A tryptophan sits on a strand of the ADP-ribose pyrophosphatase YjhB, a NUDIX family protein from Deinococcus, in a site it shares with several histidines and charged side chains. That site is the target of an 88-residue minibinder.

The target sequence, possibly one domain of the protein: MPSPPSFHVLARAVIEHDGQVLLARARGQTLTFLPGGHVEPGEGLRACLTRELREETGLAFQIGPLLGVAEHEWSDGEGQKHYEIAQVFTASSPGLTSQRPVASREPHLTFEWAPLQELEARKLMPPPLRSLLMRQEWQEAWFASTVAGSAKRETGA

The starting binder: DRYDLRGQSLNVFGFDIDFDDIDYTMEELGDDLVVVFTVERNGVENLFILVFDLDDDDDDEDDFELYYSNEDASNDFDHRRGRLRLRR

In silico complex, binder last:
Amino acid sequence: MPSPPSFHVLARAVIEHDGQVLLARARGQTLTFLPGGHVEPGEGLRACLTRELREETGLAFQIGPLLGVAEHEWSDGEGQKHYEIAQVFTASSPGLTSQRPVASREPHLTFEWAPLQELEARKLMPPPLRSLLMRQEWQEAWFASTVAGSAKRETGA
Amino acid sequence: DRYDLRGQSLNVFGFDIDFDDIDYTMEELGDDLVVVFTVERNGVENLFILVFDLDDDDDDEDDFELYYSNEDASNDFDHRRGRLRLRR
Repeated sequence: MPSPPSFHVLARAVIEHDGQVLLARARGQTLTFLPGGHVEPGEGLRACLTRELREETGLAFQIGPLLGVAEHEWSDGEGQKHYEIAQVFTASSPGLTSQRPVASREPHLTFEWAPLQELEARKLMPPPLRSLLMRQEWQEAWFASTVAGSAKRETGA
Repeated sequence: DRYDLRGQSLNVFGFDIDFDDIDYTMEELGDDLVVVFTVERNGVENLFILVFDLDDDDDDEDDFELYYSNEDASNDFDHRRGRLRLRR
């Protein structure tokens, strides 16, 4: 019954093995997203990601560099606009391999490995990530946005 | 051996859901019962997932966790708790 907040602070992980990236999917859903979740008050972004990944997979992850930031807007069932700011990091876990499924510890989620070339077909959200994650080399953190007006930045960065 | 939600309703995220009027799926996953349904509003499909813990005392009402998303979200689920009566 309380109104949802206007802004959401999130941490998300790129978990890659042999050209495959780990995607999360809710049961019954056609889209996918990167594993992770909401940052809680008093929690740092890396700690958030470590906690979320353990909750979801039961595995300990080491959190690597920040890859970039993605902002995203959507409307809820009451018409309230939501703005999400997701910080995207690399993450790894000893012994994790794309040759074996990752079991979900949360009944509403499943995980799947996807080749980087299939991110559009797997409907990875938000859509700008689909091309950004295919980059092989990063000189600086990327910024992605689905918010109206933000994509018209002129900085060249 | 089956459960259902006949006679039950839920008001959440601005939706009034009458389980007698919607199609939903149910699946037992270990000690959990997972209920999934969608509701279309303004051309957007909204996904709801209820997870009941079947180990609970279920003489009265059953506790569930609700996960909500839609096709425009990045699927950062808004998460609620609730209670409904599962029927046998």

Every structure and verdict here is computed, and none has been checked by experiment. Each mutant is made from the current lead, the best design so far, and takes over only if it ranks higher. Replacements always refer to the binder.

## Mutant 1: D78A

The binder's loop residue Asp78 has no steady contact with the target. Would D78A outcompete the starting design?

Result: Plausibly not; the predictions look evenly matched.

Ala78 makes no steady contact either, which may explain the tie. The binder's Ser74 and Phe77 gain packing against the target's Pro126 and Phe33, respectively, to no clear benefit.

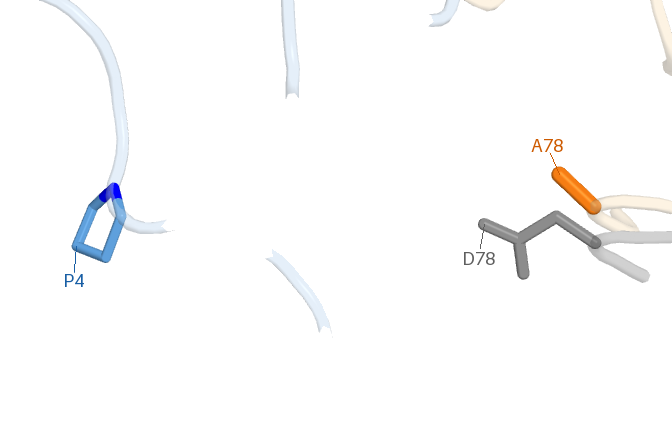
D78A near the target's Pro4, with the old side chain in gray, the new one in orange and the target in blue. In every panel, a dashed line is a polar contact in that particular model; the text follows the consensus of the predictions, so the two can differ.

## Mutant 2: V34D and R41N

The binder's Val34 grazes the target's Arg27 and Pro107, while Arg41, on the same strand, hydrogen-bonds to the backbone of the target's Gly77. How would V34D and R41N change the interaction?

Result: They are predicted to weaken it severely.

No reliable bound structure emerges. Asparagine may be too short to stand in for arginine, or aspartate, a poor strand former, may unsettle the sheet.

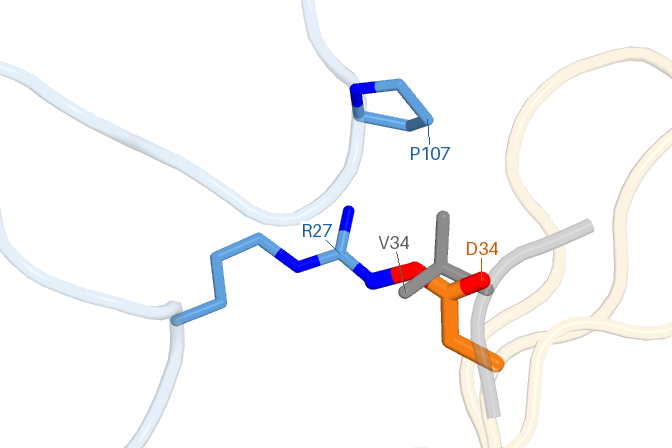
V34D with the target's Arg27 and Pro107.

## Mutant 3: V34E and Y67D

Val34, at the fringe of the interface, changes alongside the binder's Tyr67, which rests against the target's His108. How do V34E and Y67D alter recognition?

Result: Predicted recognition worsens sharply.

The binder has no convincing placement. Both Val34 mutants put acid into an already acidic binder's sheet, a possible shared cause, though each has a second replacement.

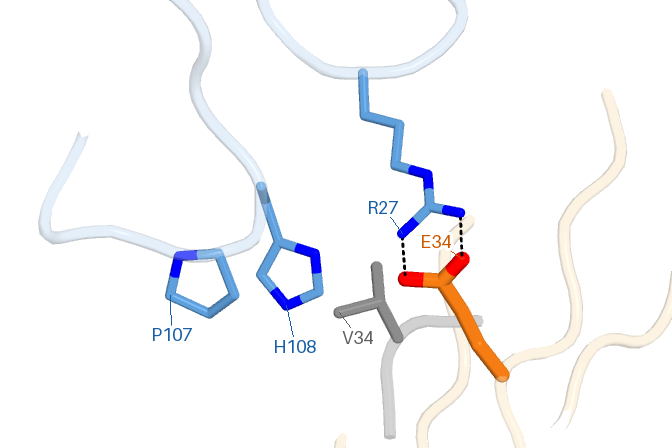
V34E with the target's Arg27, Pro107 and His108.

## Mutant 4: L47H and S74A

The binder's Leu47 lies against the target's Gly28 and Gln29. Its Ser74 hydrogen-bonds to the target's Arg12 and Glu84 and touches Met125. Do L47H and S74A damage the interface?

Result: No, predicted binding benefits, and this becomes the current lead.

His47 stays against Gln29. Ala74 keeps a backbone bond to Arg12 and nestles against the target's His72 and Met125. The serine hydroxyl seems dispensable, perhaps because burying it costs as much as its bonds return, but either replacement could supply the gain.

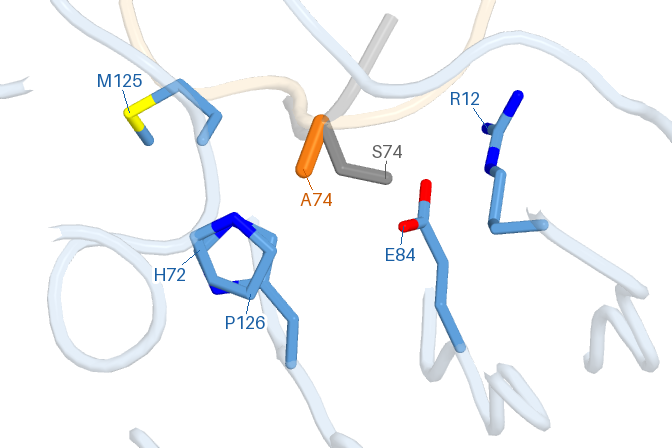
S74A among the target's Arg12, His72, Glu84, Met125 and Pro126.

## Mutant 5: D32M and A74K

The binder's Asp32 touches the target's Pro107, and Ala74 sits by the target's Arg12, His72 and Met125. What is the impact of D32M and A74K on binding?

Result: Strongly negative, by prediction.

The complex cannot be modelled with confidence. Lysine is the likelier culprit, bringing a long, positive side chain into a snug spot beside an arginine, though it is not tested alone.

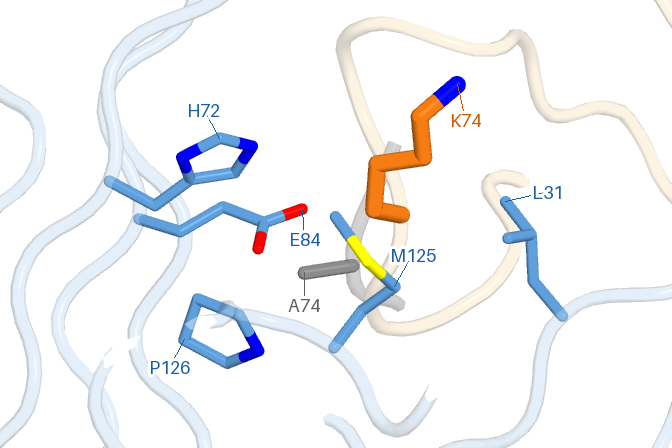
A74K with the target's Leu31, His72, Glu84, Met125 and Pro126.

## Mutant 6: F77I

In the current lead, the binder's loop residue Phe77 leans on the target's Ala26. Would F77I compete better for the target?

Result: Yes, it is predicted to, and it takes the lead.

Ile77 packs against the target's His8 and Trp74 instead. The smaller, branched side chain seems to let the loop settle against these rings, a broader surface than alanine offers.

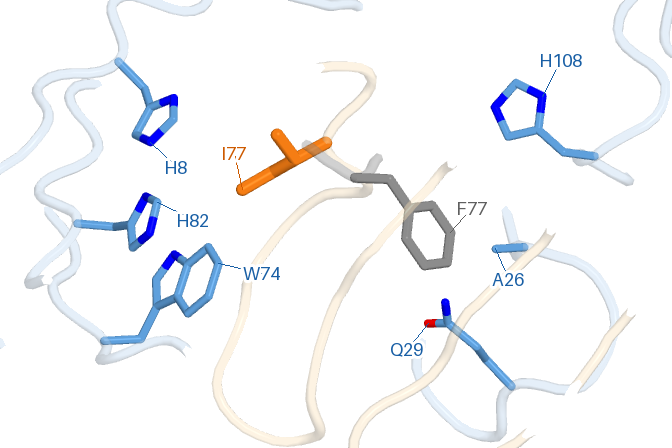
F77I with target residues including His8, Ala26, Trp74 and His82.

## Mutant 7: H47Y and H79S

The binder's His47 contacts the target's Gln29, and its His79 only brushes the target's His38. How would H47Y and H79S change the interaction?

Result: They are expected to weaken it greatly.

No dependable pose is found. Tyrosine may be too large, or His79 may help shape the loop; these modest contacts do not settle it.

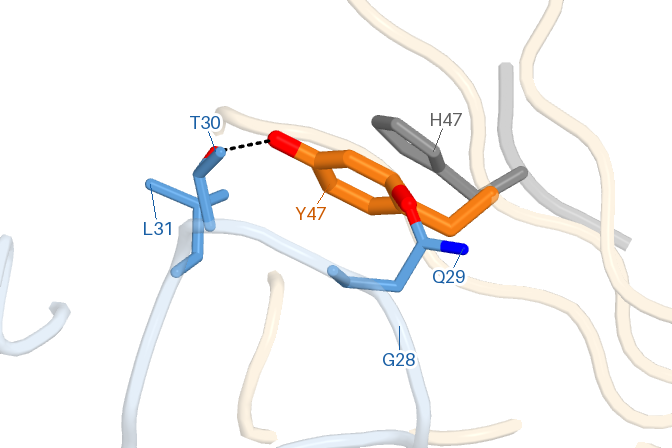
H47Y beside the target's Gly28, Gln29, Thr30 and Leu31.

## Mutant 8: Y68H and H79I

The binder's Tyr68 lies against the target's Trp74 and Asp76 and hydrogen-bonds to the Gly77 backbone. His79 is only lightly engaged. How do Y68H and H79I alter recognition?

Result: Modelled recognition becomes far worse.

The bound arrangement is uncertain. Histidine probably cannot match tyrosine's reach and packing, although losing His79 is also common to this mutant and the previous one.

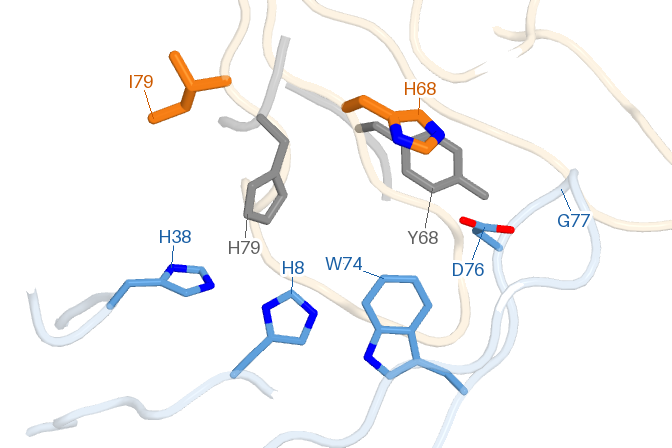
Y68H and H79I with the target's His8, His38, Trp74, Asp76 and Gly77.

## Mutant 9: S69Q, D72N and D76I

The binder's Ser69 and Asp76 hydrogen-bond to the target's Gln29 and His108, respectively, and its Asp72 makes a backbone bond to the target's His72. Do S69Q, D72N and D76I harm the interface?

Result: No, computed binding improves, and all three join the current lead.

Gln69 makes only glancing contacts, Asn72 keeps the backbone bond, and Ile76 packs against the target's Phe33. The binder's Ala74 and Asn75 gain backbone bonds to the target's Glu84. Shedding two negative charges and adding hydrophobic contact may seat the loop better, but the credit cannot be divided.

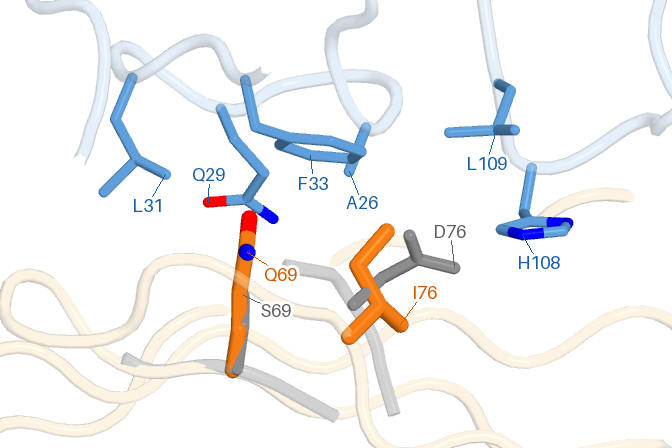
D76I and S69Q with target residues including Gln29, Leu31, Phe33 and His108.

## Mutant 10: E71K

The binder's Glu71 skims the target's Leu31 and Met125. What does E71K do to binding?

Result: The predicted impact is negative.

Lys71 skims the same residues plus the target's Gln29, and the binder's Gln69 and Ile76 even gain packing. The contacts do not explain the loss.

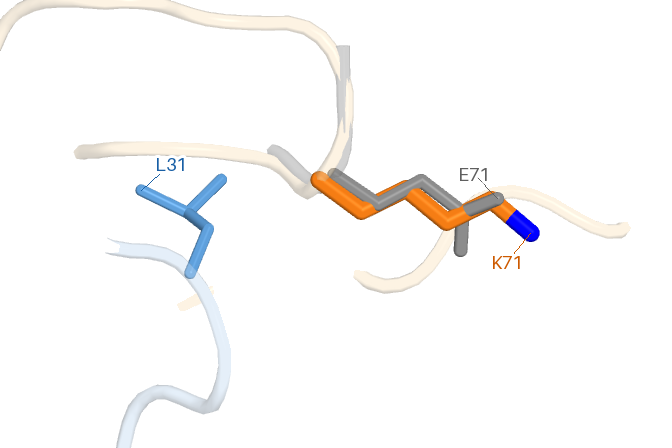
E71K beside the target's Leu31.

## Mutant 11: F15L and V51F

The binder's Phe15 covers the target's Gly77, and its Val51 meets the target's Pro107. Would F15L with V51F outcompete the current lead?

Result: No, it is predicted to lose by a wide margin.

Leu15 still touches Gly77, and Phe51 adds the target's His108. However, the binder's Asp32 leaves Pro107 and Arg41 loses its bond to Gly77. The changed bulk may shift how the sheet sits.

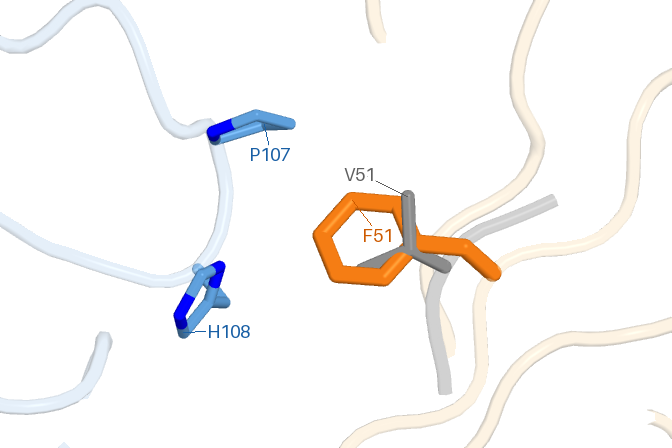
V51F against the target's Pro107 and His108.

## Mutant 12: N70D

The binder's Asn70 packs against the target's Trp74 and hydrogen-bonds to its Ser75 backbone. How would N70D change the interaction?

Result: It would weaken it substantially, the prediction says.

Asp70 bonds to Trp74 instead and touches the target's Asp76. The binder's Phe15 and Arg41 let go of Gly77, and Arg41 pairs with the target's Glu78. A neutral amide probably suits this spot: aspartate cannot donate a hydrogen bond, and it brings like charges together.

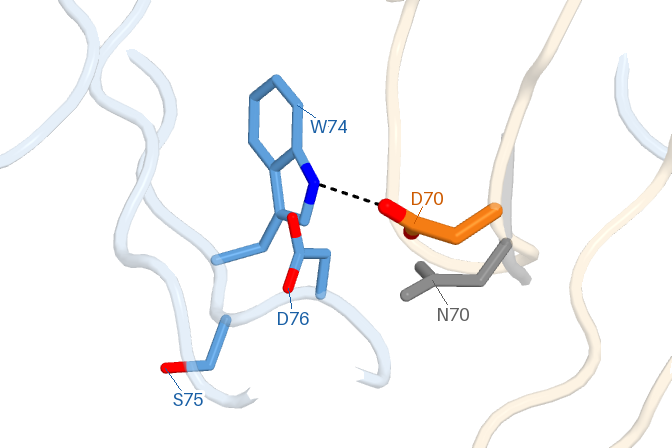
N70D with the target's Trp74, Ser75 and Asp76.

## Mutant 13: L29V and D32Y

The binder's Leu29 and Asp32 rest on the target's Arg27 and Pro107, respectively. How do L29V and D32Y alter recognition?

Result: Predicted recognition is about the same, so the current lead stays.

Val29 touches both target residues, and Tyr32 stays on Pro107. This edge seems tolerant of different side chains.

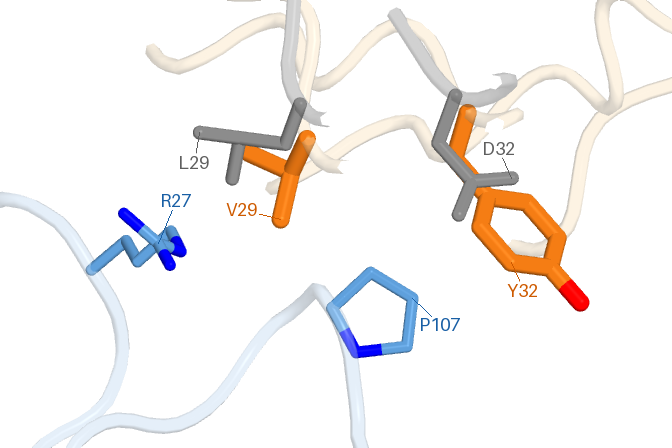
L29V and D32Y with the target's Arg27 and Pro107.

## Mutant 14: E65D and N70D

The binder's Glu65 has no lasting target contact, while Asn70 engages the target's Trp74 and Ser75. Do E65D and N70D damage the interface?

Result: Yes, predicted binding suffers badly.

Asp65 makes no steady contact, and Asp70 brings much the same rearrangement as it does alone. N70D is probably enough to account for the drop.

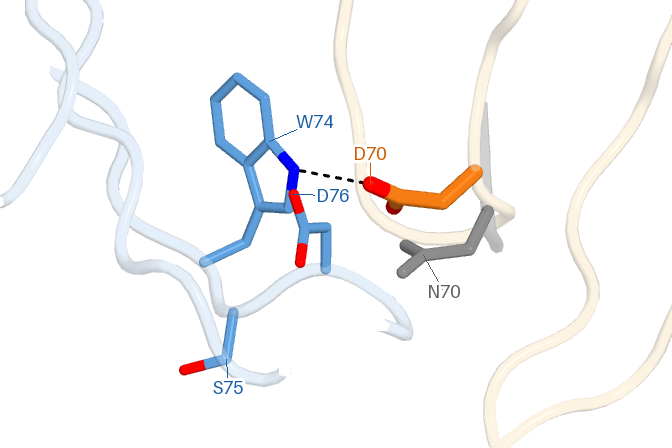
N70D beside the target's Trp74, Ser75 and Asp76.

## Mutant 15: E27I and Y68H

The binder's Glu27 just reaches the target's Arg27, while Tyr68 spans the target's Trp74, Asp76 and Gly77. What is the impact of E27I and Y68H?

Result: Heavily negative, in the computed ranking.

No trustworthy complex emerges. A second collapse with Y68H, now with His79 intact, strengthens the case for tyrosine, though losing an acid near Arg27 could contribute.

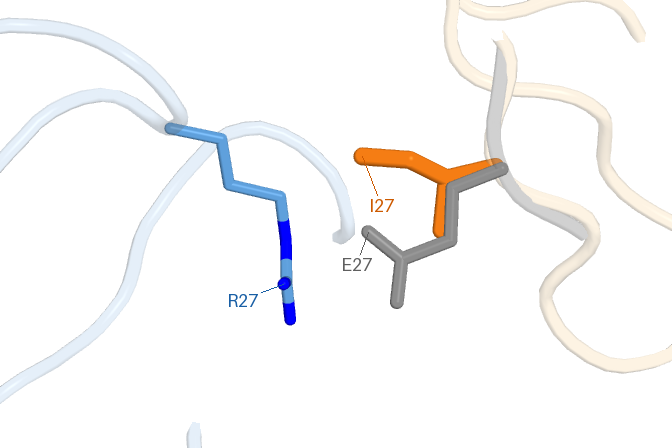
E27I near the target's Arg27, with the mutant laid onto the earlier design's pose.

## Mutant 16: D32Y, I49V and N70D

The binder's Asp32 touches the target's Pro107, Ile49 bridges its Ala26, Arg27 and His108, and Asn70 holds its Trp74 and Ser75. Would D32Y, I49V and N70D together beat the current lead?

Result: No, they are predicted to lose.

Tyr32 keeps Pro107, but the shorter Val49 retains only His108. Asp70 again lacks the Ser75 bond. The drop is smaller than with N70D alone, for reasons the contacts leave unclear.

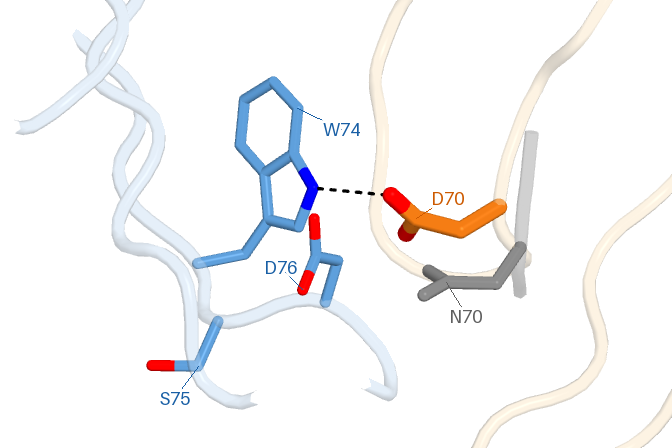
N70D with the target's Trp74, Ser75 and Asp76.

## Mutant 17: N72D and A73S

The binder's Asn72 makes a backbone bond to the target's His72, and Ala73 sits against the target's Trp74. How would N72D and A73S change the interaction?

Result: They are expected to weaken it.

Both contacts survive, so the cost may be chemical: a charge returns to the loop, and a hydroxyl that prefers water now sits by the tryptophan.

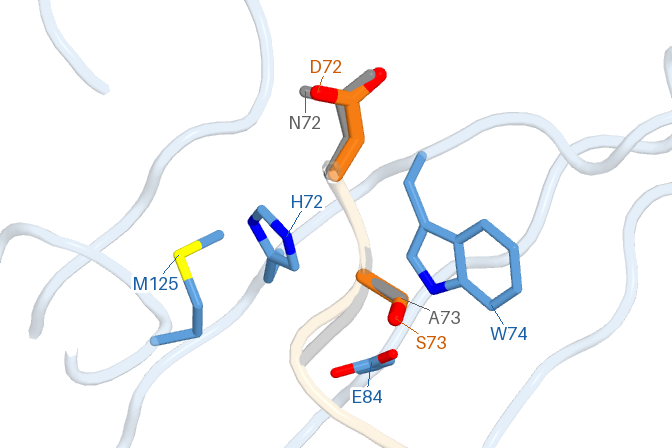
A73S and N72D with the target's His72, Trp74, Glu84 and Met125.

## Mutant 18: L29F and N70R

The binder's Leu29 leans on the target's Arg27, and Asn70 contacts the target's Trp74 and Ser75. How do L29F and N70R alter recognition?

Result: Predicted recognition deteriorates markedly.

Phe29 adds the target's Pro107. Arg70 keeps the Ser75 bond but trades Trp74 for the target's Asp76. The binder's Tyr68 also leaves Trp74, and Asn75 loses the target's Leu10 and Arg12. Position 70 may need compactness as well as a donor, though L29F could share the blame.

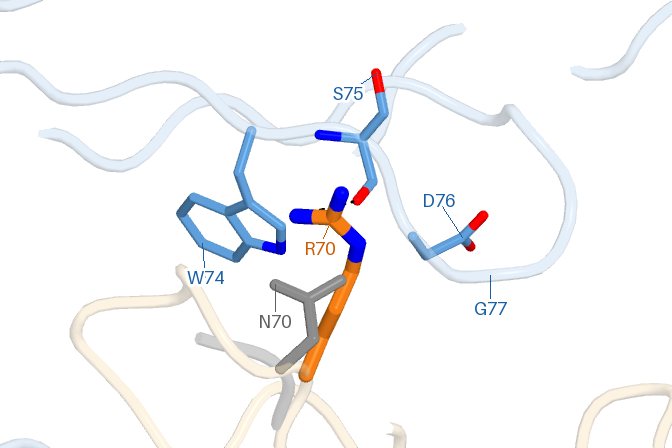
N70R with the target's Trp74, Ser75, Asp76 and Gly77.

## What this target wants

The best design is mutant 9, carrying L47H, S69Q, D72N, S74A, D76I and F77I. It ranks far above the start, with a confidently predicted interface.

Its sequence: DRYDLRGQSLNVFGFDIDFDDIDYTMEELGDDLVVVFTVERNGVENHFILVFDLDDDDDDEDDFELYYQNENAANIIDHRRGRLRLRR

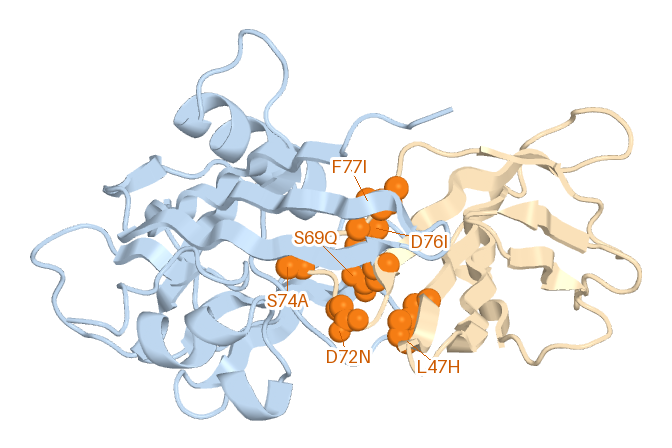
The final complex, with the target in pale blue, the binder in pale orange and side chains that differ from the start as orange spheres.

The predictions favor a binder that surrounds the target's Trp74, here with Tyr68, Asn70, Ala73 and Ile77. The clearest single-replacement evidence supports asparagine at binder position 70, bonded to the target's Ser75 backbone, and isoleucine over phenylalanine at position 77. Glutamate also beats lysine at 71.

They also favor a largely uncharged loop from binder position 72 to 77. A small Ala74 and a polar Asn75 bond to the target's Arg12 and Glu84, while hydrophobic Ile76 meets its Phe33. On the binder's sheet, Phe15, Arg41 and Tyr68 hold the target's Gly77, and Ile49, Val51 and Tyr67 cover the patch around its Pro107 and His108. Binder positions 29, 32 and 78 allow some variation.

The predictions argue against aspartate at binder position 70. With less certainty, since these came in combinations, they disfavor arginine there, acids at 34, histidine at 68, lysine at 74, larger rings at 47 and 51, and the loss of His79.